Substitutions in an antibody Fv against a universal stress protein

The starting design was an antibody Fv modelled against a universal stress protein from Bacillaceae, with its heavy chain lying across a helix and the neighbouring strands. All structures and binding changes described here were computational predictions, not experimental observations.

Target sequence: MLRLKSILLASDGSPHASKAAEHVVTLLKGGTEYKLMIVHVIDHEASKRDAWLCMNPGARQREREEKLKPVCNIFEKAELAYSVNLTKGDPAEEIMLCSQKENVDMIVIGSRGLNAIQELMLGSVCHKVVQKADRPVLVVR

Starting design: VH: QVQLVQSGAEVKKPGASVKVSCKAFGYTFWSNFLHWVRQAPGQGLEWVGWIQPLVGYTRYAQKFQGRVTMTRDTSISTAYMELSRLRSDDTAVYYCARANFHSDIALDSWGQGTMVTVSS VL: DIQMTQSPSSVSASVGDRVTIACQASQYIRNLLNWYQQRPGKAPQLLIYKASNLQSGVPSRFSGSGSGTDFTLTINSLQPEDFATYYCQQGKKLPWTFGGGTKLEIK

Here is the predicted structure of the unmutated complex.
């Protein structure tokens, strides 16, 4: 019997997050179906900016749509259902908490194709997730 | 705790349009797909379409393409389904329903339904 | 579209009986089949998702089995509140399609 597979995609709205989403589609095109959750973490600096923007709900909604739309479009074109979890806090901590709460099989997170030094610069979130996660992490370059 | 509350019954003439609302409580409205399903009197269930409330992405069953529009207003946690050029065979109860994360396409919470009657 | 065929279309049973309802998909859908209960005058309620997983709050007398194209819903020891219409639904391919329903009536 085929077990349910669940994937948590961490997305910051970057081109690297979109590349990670494309890889998830590739993983699933062989007829394997995964349950997909997108997590987007609003860090503390963005949260302060959102408080200043609270007087303009339309601008805040547009910003959320623009950040997530590229990843959502990739999944929609592939006719994959997904859920979205929008959280506030430290990105690495929130990604790991969400993965534990939902008991996902794998965390997928994007990278910028960096050497060792650039891996440290790019990967403060990625590095912490790889170091501390209690389940498989797929890093997509 | 999850609750979907729909607008009241409507009586329409052929050729008119109807807009049904669905207000969500008890969960983060934009996190899950919201589906619309209808049921003609004495008949089974028929999927009309879905919307992803965060980004506004929609897909409709082919038979409704061109006549149905699904929208939402995330500021009041409300989804809408508008069906135009109504015919007598559009008479049905229209339900909104939330998709379950643990089963992407399982509908784990349903609105109470909105009866739309189209009489000539 | 994937067609879903339920059988029987109706069944009469007594309280305490065991009832089995079948659902057949026109194409392979793995385990992506859900079951709903609809009591008269009420909205449908999810019973079972992904063929065999019991939704929270649903009594253990309900169970689901099957994979591929053939699925069953079993109700052990029927209760008065179980007299309703039951629908299967496939979640493999758009558009999402439902079976024609099985009406469970009191004998």
């Amino acid at each position: 019997m085929l077990r349910l597979k669940s994937i948590l995609l961490a997305s910051d709205g970057s081109p690297h997050a979109s590349k990670a989403a494309e890889h998830v589609v590739t993983l699933l095109k062989g007829g394997t179906e995964y349950k997909l959750m997108i997590v987007h973490v609003i860090d503390h600096e963005a949260s302060k900016r959102d408080a200043w923007l609270c007087m303009n709900p339309g601008a805040r909604q547009r910003e959320r749509e623009e950040k997530l739309k590229p990843v959502c479009n990739i999944f929609e074109k592939a006719e994959l259902a997904y859920s979205v979890n929008l959280t506030k806090g430290d990105p690495a901590e929130e990604i790991m908490l969400c993965s534990q709460k939902e008991n996902v099989d794998m965390i997928v997170i994007g990278s910028r194709g960096l050497n060792a030094i650039q891996e440290l610069m790019l990967g403060s979130v990625c590095h912490k997730v790889v170091q501390k996660a209690d389940r498989p992490v797929l890093v997509v370059r | 705790q999850v609750q979907l509350v729909q607008s009241g019954a409507e009586v329409k003439k052929p050729g008119a349009s109807v807009k049904v609302s669905c207000k969500a409580f008890g969960y983060t409205f934009w996190s899950n797909f919201l589906h619309w399903v209808r049921q003609a009197p004495g008949q089974g269930l028929e999927w009309v379409g879905w919307i992803q409330p965060l980004v506004g992405y929609t897909r409709y069953a082919q038979k409704f393409q061109g006549r149905v529009t699904m929208t939402r207003d995330t500021s009041i946690s409300t989804a809408y389904m508008e069906l135009s050029r109504l015919r007598s065979d559009d008479t049905a109860v229209y339900y909104c329903a939330r998709a379950n994360f643990h089963s992407d396409i399982a509908l784990d919470s349903w609105g109470q339904g909105t009866m739309v009657t189209v009489s000539s | 579209d994937i067609q879903m065929t339920q059988s029987p279309s109706s069944v009469s049973a007594s309280v305490g009986d065991r009832v089995t309802i079948a659902c057949q998909a026109s194409q392979y859908i793995r385990n992506l089949l859900n079951w709903y209960q609809q009591r008269p005058g009420k909205a449908p309620q999810l019973l079972i998702y992904k063929a065999s997983n019991l939704q929270s709050g649903v009594p253990s007398r309900f169970s689901g089995s099957g994979s591929g194209t053939d699925f069953t819903l079993t109700i052990n020891s029927l209760q008065p509140e179980d007299f309703a219409t039951y629908y299967c639904q496939q979640g493999k391919k758009l558009p999402w399609t439902f079976g024609g329903g099985t009406k469970l009536e009191i004998k």

Numbering runs sequentially along each chain, and binder residues are marked heavy or light. In CDR-H1, heavy Ser31 paired backbone to backbone with target Val84. CDR-H2 covered the target's helix around Leu68, Cys72 and Glu76, CDR-H3 gathered around target Lys35, and CDR-L1 reached the target loop carrying Glu33. This design was the first incumbent, the running best from which each variant was made and against which it was judged.

The first variant was heavy p.Phe33Tyr/p.Tyr57Arg, whose original rings rested on target Tyr82 and Glu76, respectively. With both applied, predicted binding was maintained. Heavy Tyr33 hydrogen-bonded to target Glu76, and heavy Arg57 formed salt bridges with target Glu76 and Glu79. However, the pose shifted and heavy Leu54 came off target Leu68 and Val84, so lost hydrophobic packing may have cancelled the polar gains.

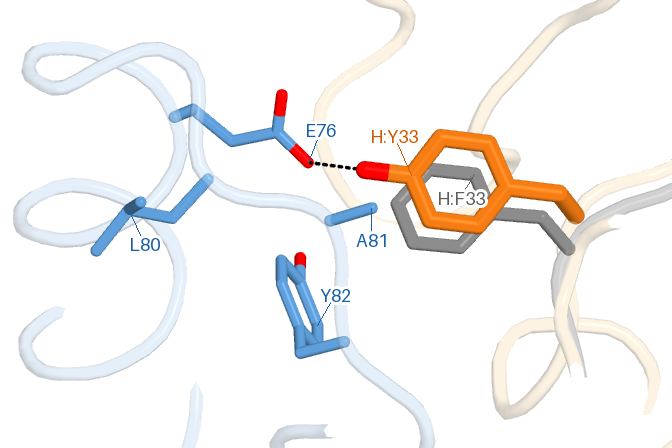
Heavy p.Phe33Tyr near target Glu76, Ala81 and Tyr82, with the old side chain gray, the new one orange and target residues blue. Each close-up shows one of several predicted models, with close polar atoms joined by dashes; the description keeps to bonds found in a majority of the models.

Heavy p.Ser31Tyr changed the residue that paired with the backbone of target Val84. According to the model, it likely diminished binding. No reliable pose emerged, but a bulky ring could plausibly hinder so close an approach of the backbones.

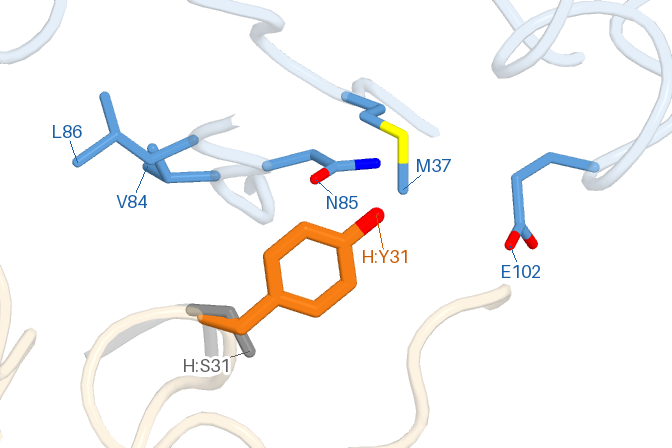
Heavy p.Ser31Tyr, overlaid on the incumbent's pose, near target Met37, Val84 and Asn85.

Heavy p.Gln52Leu replaced a CDR-H2 glutamine lying against target Tyr82. It was a predicted setback. The complex could not be placed with confidence; perhaps this site suited a slender, polar side chain better than a branched hydrocarbon.

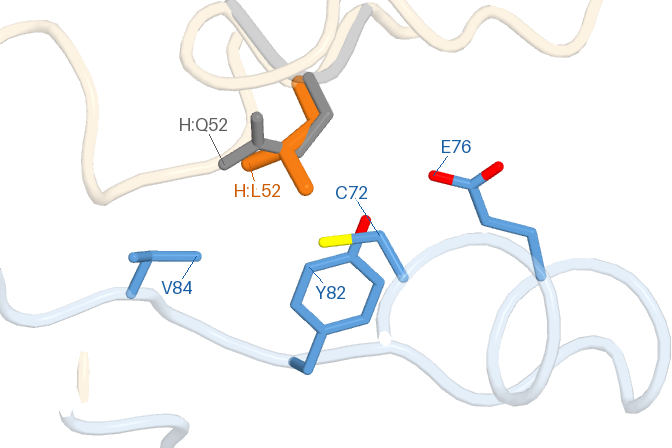
Heavy p.Gln52Leu, overlaid on the incumbent's pose, near target Glu76 and Tyr82.

In heavy p.Phe101Val/p.Ser103Asp, the phenylalanine had leaned on target Lys35 and Ser83, while the serine only grazed that lysine. The pair was expected to leave the Fv binding less tightly. Its contacts were uncertain. Valine offers much less packing surface, but the added charge could also have been responsible.

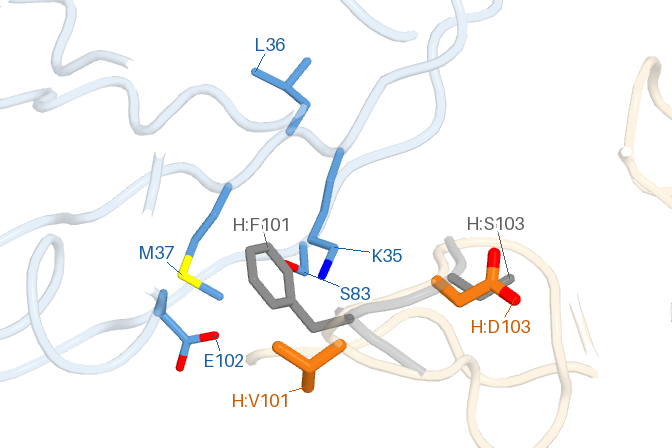
Heavy p.Phe101Val/p.Ser103Asp near target Lys35, Met37 and Ser83.

Heavy p.Ser31Asp/p.Phe101Tyr altered both the backbone partner of target Val84 and the ring on target Lys35 and Ser83. The computed outcome was a loss of binding, with no dependable structure. Either new polar group may have been costly to bury against the strands.

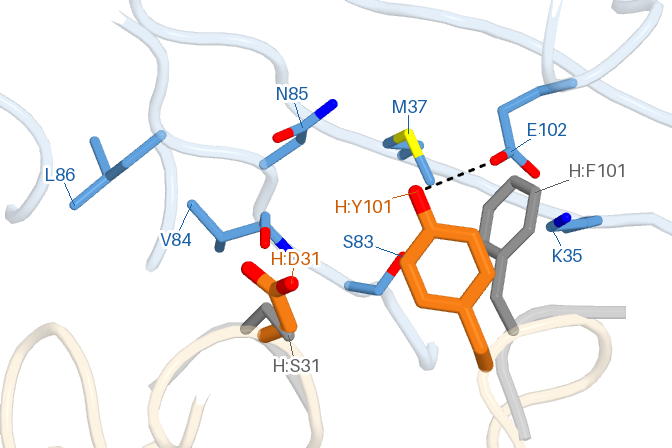
Heavy p.Ser31Asp/p.Phe101Tyr near target Lys35, Ser83 and Val84.

Heavy p.Trp30Tyr/p.Leu54Asp exchanged the tryptophan on target Leu86 and the leucine on target Leu68 and Val84, whose backbone also bonded to target Gln61. With these applied, modelled binding was reduced and the pose was unresolved. A carboxylate facing hydrophobic residues seemed the likelier cause, although the smaller ring could have contributed.

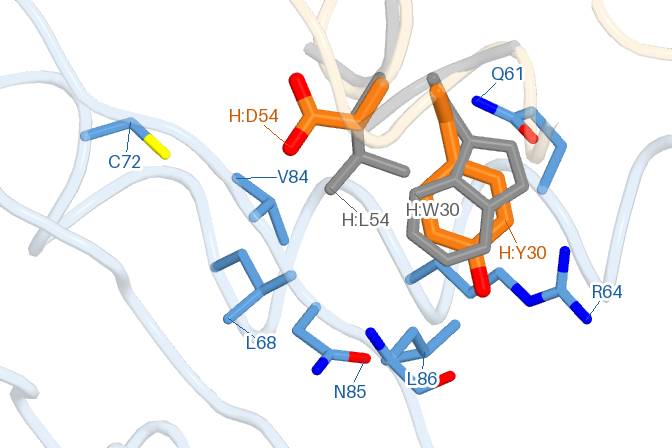
Heavy p.Trp30Tyr/p.Leu54Asp, overlaid on the incumbent's pose, near target Leu68, Val84 and Leu86.

Heavy p.Ser103Leu/light p.Leu32Tyr involved a serine skimming target Lys35 and a leucine against target Glu33. The model suggested no real effect on binding. Heavy Leu103 found no lasting partner and light Tyr32 only brushed the target's Gly31 to Glu33 loop, so the extra bulk apparently buried little.

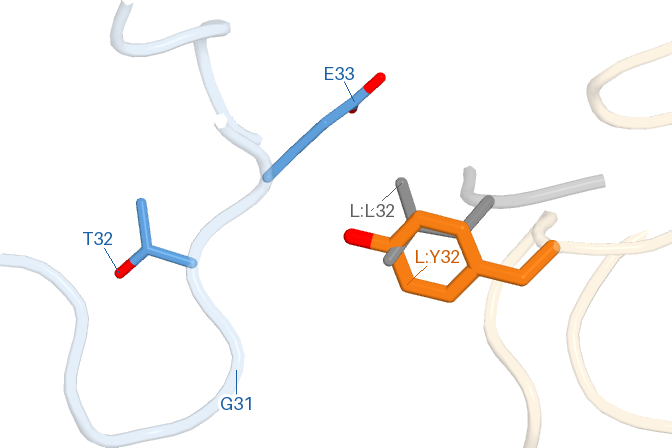
Light p.Leu32Tyr near target Gly31, Thr32 and Glu33.

Light p.Asn31Ser shortened a CDR-L1 residue that had no consistent contact with the target. It was a predicted improvement and became the incumbent. The serine hydrogen-bonded to target Glu33, and heavy Asp104 no longer sat near that like charge, although heavy His102 lost its backbone bond to target Lys35. A well-placed hydroxyl and less repulsion probably both helped.

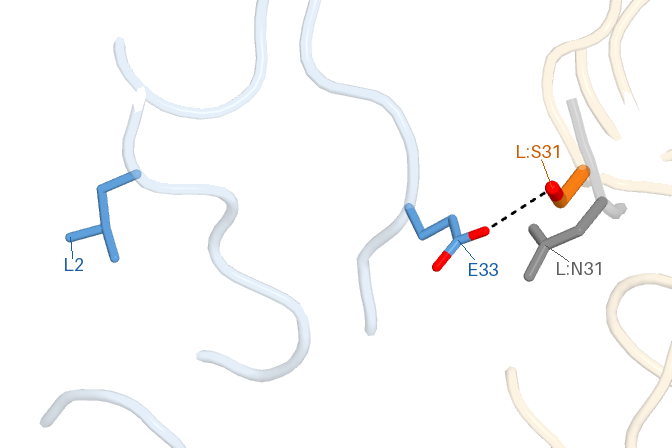
Light p.Asn31Ser near target Leu2 and Glu33.

Light p.Leu94Ile changed a CDR-L3 leucine that also lacked a regular target partner. The Fv was expected to bind about as tightly as before. Isoleucine just reached target Glu79, presumably too lightly to matter.

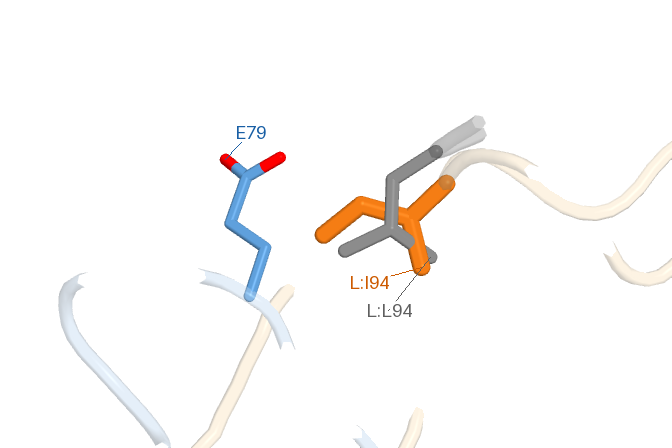
Light p.Leu94Ile near target Glu79.

Heavy p.His102Tyr replaced a histidine that, in this incumbent, lay against target Glu102 and hydrogen-bonded to it. The predicted outcome was a large loss of binding, without a trustworthy pose. Tyrosine can also donate a hydrogen bond, but its longer reach may have overshot the carboxylate.

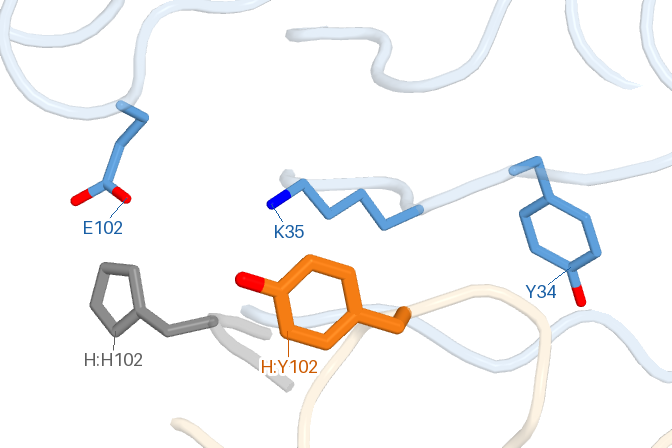
Heavy p.His102Tyr, overlaid on the incumbent's pose, near target Lys35 and Glu102.

Heavy p.Gln52Ile returned to the glutamine on target Tyr82. With it applied, computed binding was sharply reduced. The geometry was again uncertain, but leucine and isoleucine had now both fared poorly, suggesting that the glutamine's amide or shape mattered more than hydrophobicity.

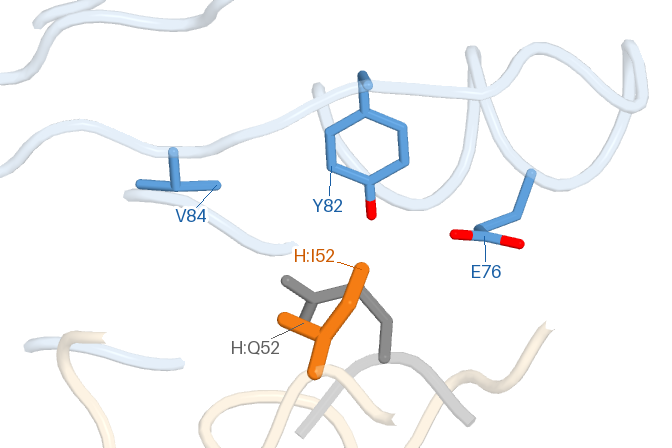
Heavy p.Gln52Ile near target Glu76, Tyr82 and Val84.

In heavy p.Trp30Tyr/p.Phe33Asp, the tryptophan had covered target Val84 and Leu86, and the phenylalanine target Ala81 and Tyr82. By the model's account, the pair greatly diminished binding, and no clear arrangement emerged. Aspartate would remove aromatic packing and put an acid near target Glu76. Still, heavy Tyr30 appeared only in unfavorable pairs and could not be cleared of blame.

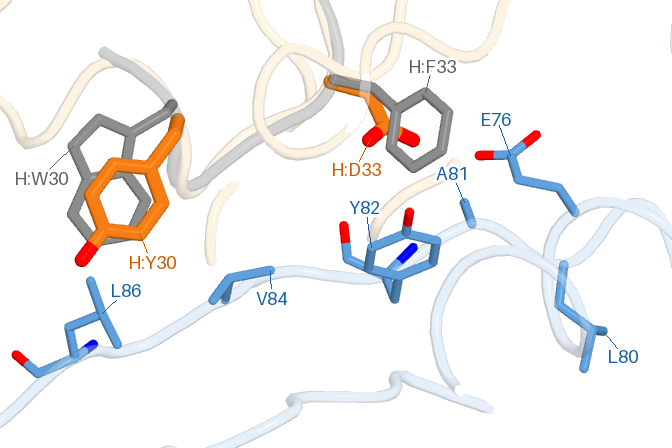
Heavy p.Trp30Tyr/p.Phe33Asp, overlaid on the incumbent's pose, near target Glu76, Tyr82 and Leu86.

Heavy p.Ile105Phe enlarged a CDR-H3 residue that touched target Ala81. It was a large predicted improvement and joined light Ser31 in the incumbent. The ring kept that contact and extended to target Lys35 and Tyr82. Broader packing apparently outweighed the loss of the salt bridge between heavy Asp104 and target Lys35.

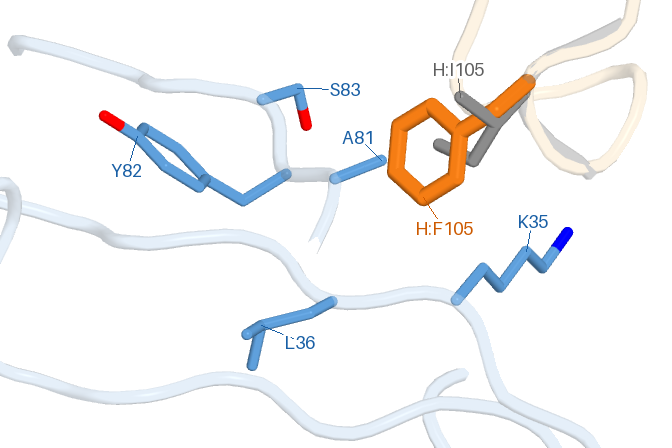
Heavy p.Ile105Phe near target Lys35, Ala81 and Tyr82.

Heavy p.Asn32Glu/p.Tyr57Ser replaced an asparagine that scarcely met target Ser83 and a tyrosine then lying along target Cys72, Asn73 and Glu76. The pair was predicted to leave the Fv binding more tightly, and both were carried forward. Heavy Glu32 hydrogen-bonded to target Ser83 and heavy Ser57 to target Glu76, against which heavy Trp50 now settled. Either new bond could have explained the gain, as neither substitution was tried alone.

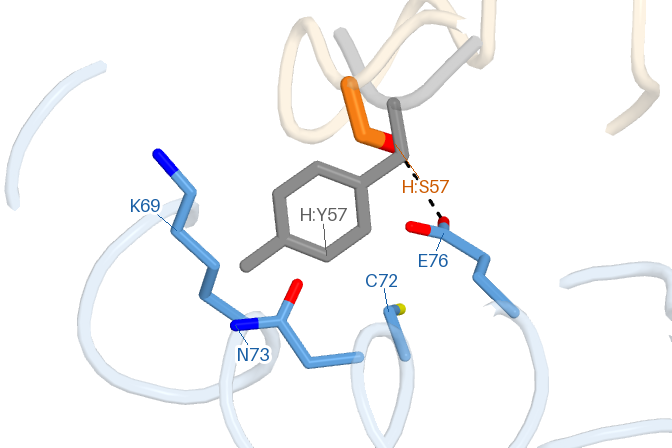
Heavy p.Tyr57Ser near target Cys72, Asn73 and Glu76.

Heavy p.Arg59Gly/light p.Arg30Gly removed arginines that hydrogen-bonded to the target backbone at Glu76 and Gly31, respectively. The computed outcome was no real change in binding, and the incumbent stood. The glycines made little or no contact, while light Leu32 came to rest on target Glu33. The arginines' bonds were perhaps worth little in competition with water.

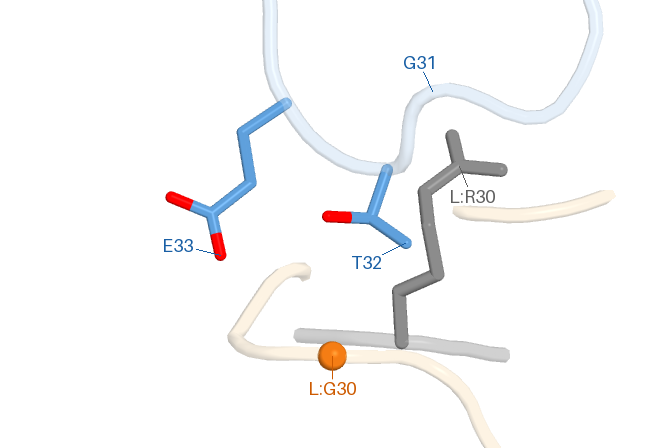
Light p.Arg30Gly near target Gly31, Thr32 and Glu33.

The best design overall therefore carried light p.Asn31Ser and heavy p.Asn32Glu/p.Tyr57Ser/p.Ile105Phe. Its interface was confidently modelled, and its predicted binding was far better than that of the start.

Final design: VH: QVQLVQSGAEVKKPGASVKVSCKAFGYTFWSEFLHWVRQAPGQGLEWVGWIQPLVGSTRYAQKFQGRVTMTRDTSISTAYMELSRLRSDDTAVYYCARANFHSDFALDSWGQGTMVTVSS VL: DIQMTQSPSSVSASVGDRVTIACQASQYIRSLLNWYQQRPGKAPQLLIYKASNLQSGVPSRFSGSGSGTDFTLTINSLQPEDFATYYCQQGKKLPWTFGGGTKLEIK

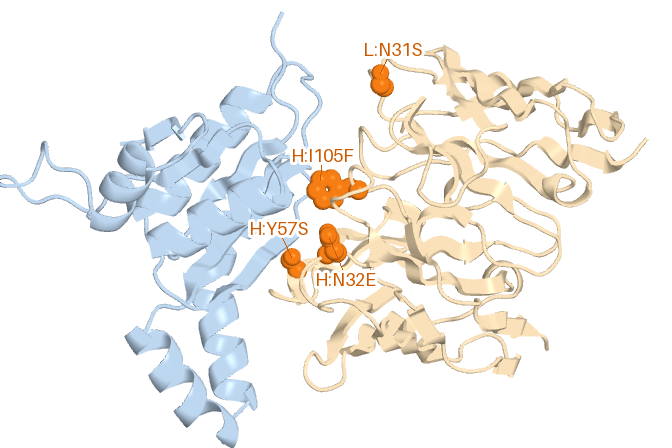
The final complex, with the target pale blue, the binder pale orange and side chains that differ from the start as orange spheres.

Taken together, the predictions favored aromatic packing on and beside the target's strands: above all heavy Phe105 across target Lys35, Ala81 and Tyr82 and, on evidence from paired substitutions only, heavy Phe101, Trp30 and a ring at heavy position 33. Heavy Leu54 appeared to suit target Leu68 and Val84. Around this core they favored closely fitted polar residues, namely a small heavy Ser31 at the backbone pairing, heavy Gln52 on target Tyr82, heavy His102 at target Glu102, light Ser31 at target Glu33, and heavy Glu32 together with heavy Ser57 at target Ser83 and Glu76.

They argued against branched aliphatic residues at heavy position 52, tyrosine at heavy positions 31 and 102, and probably acids in place of heavy Phe33 or Leu54. Variants that added or removed the arginines at the rim made little predicted difference, so fit seemed to matter more to this target than extra salt bridges.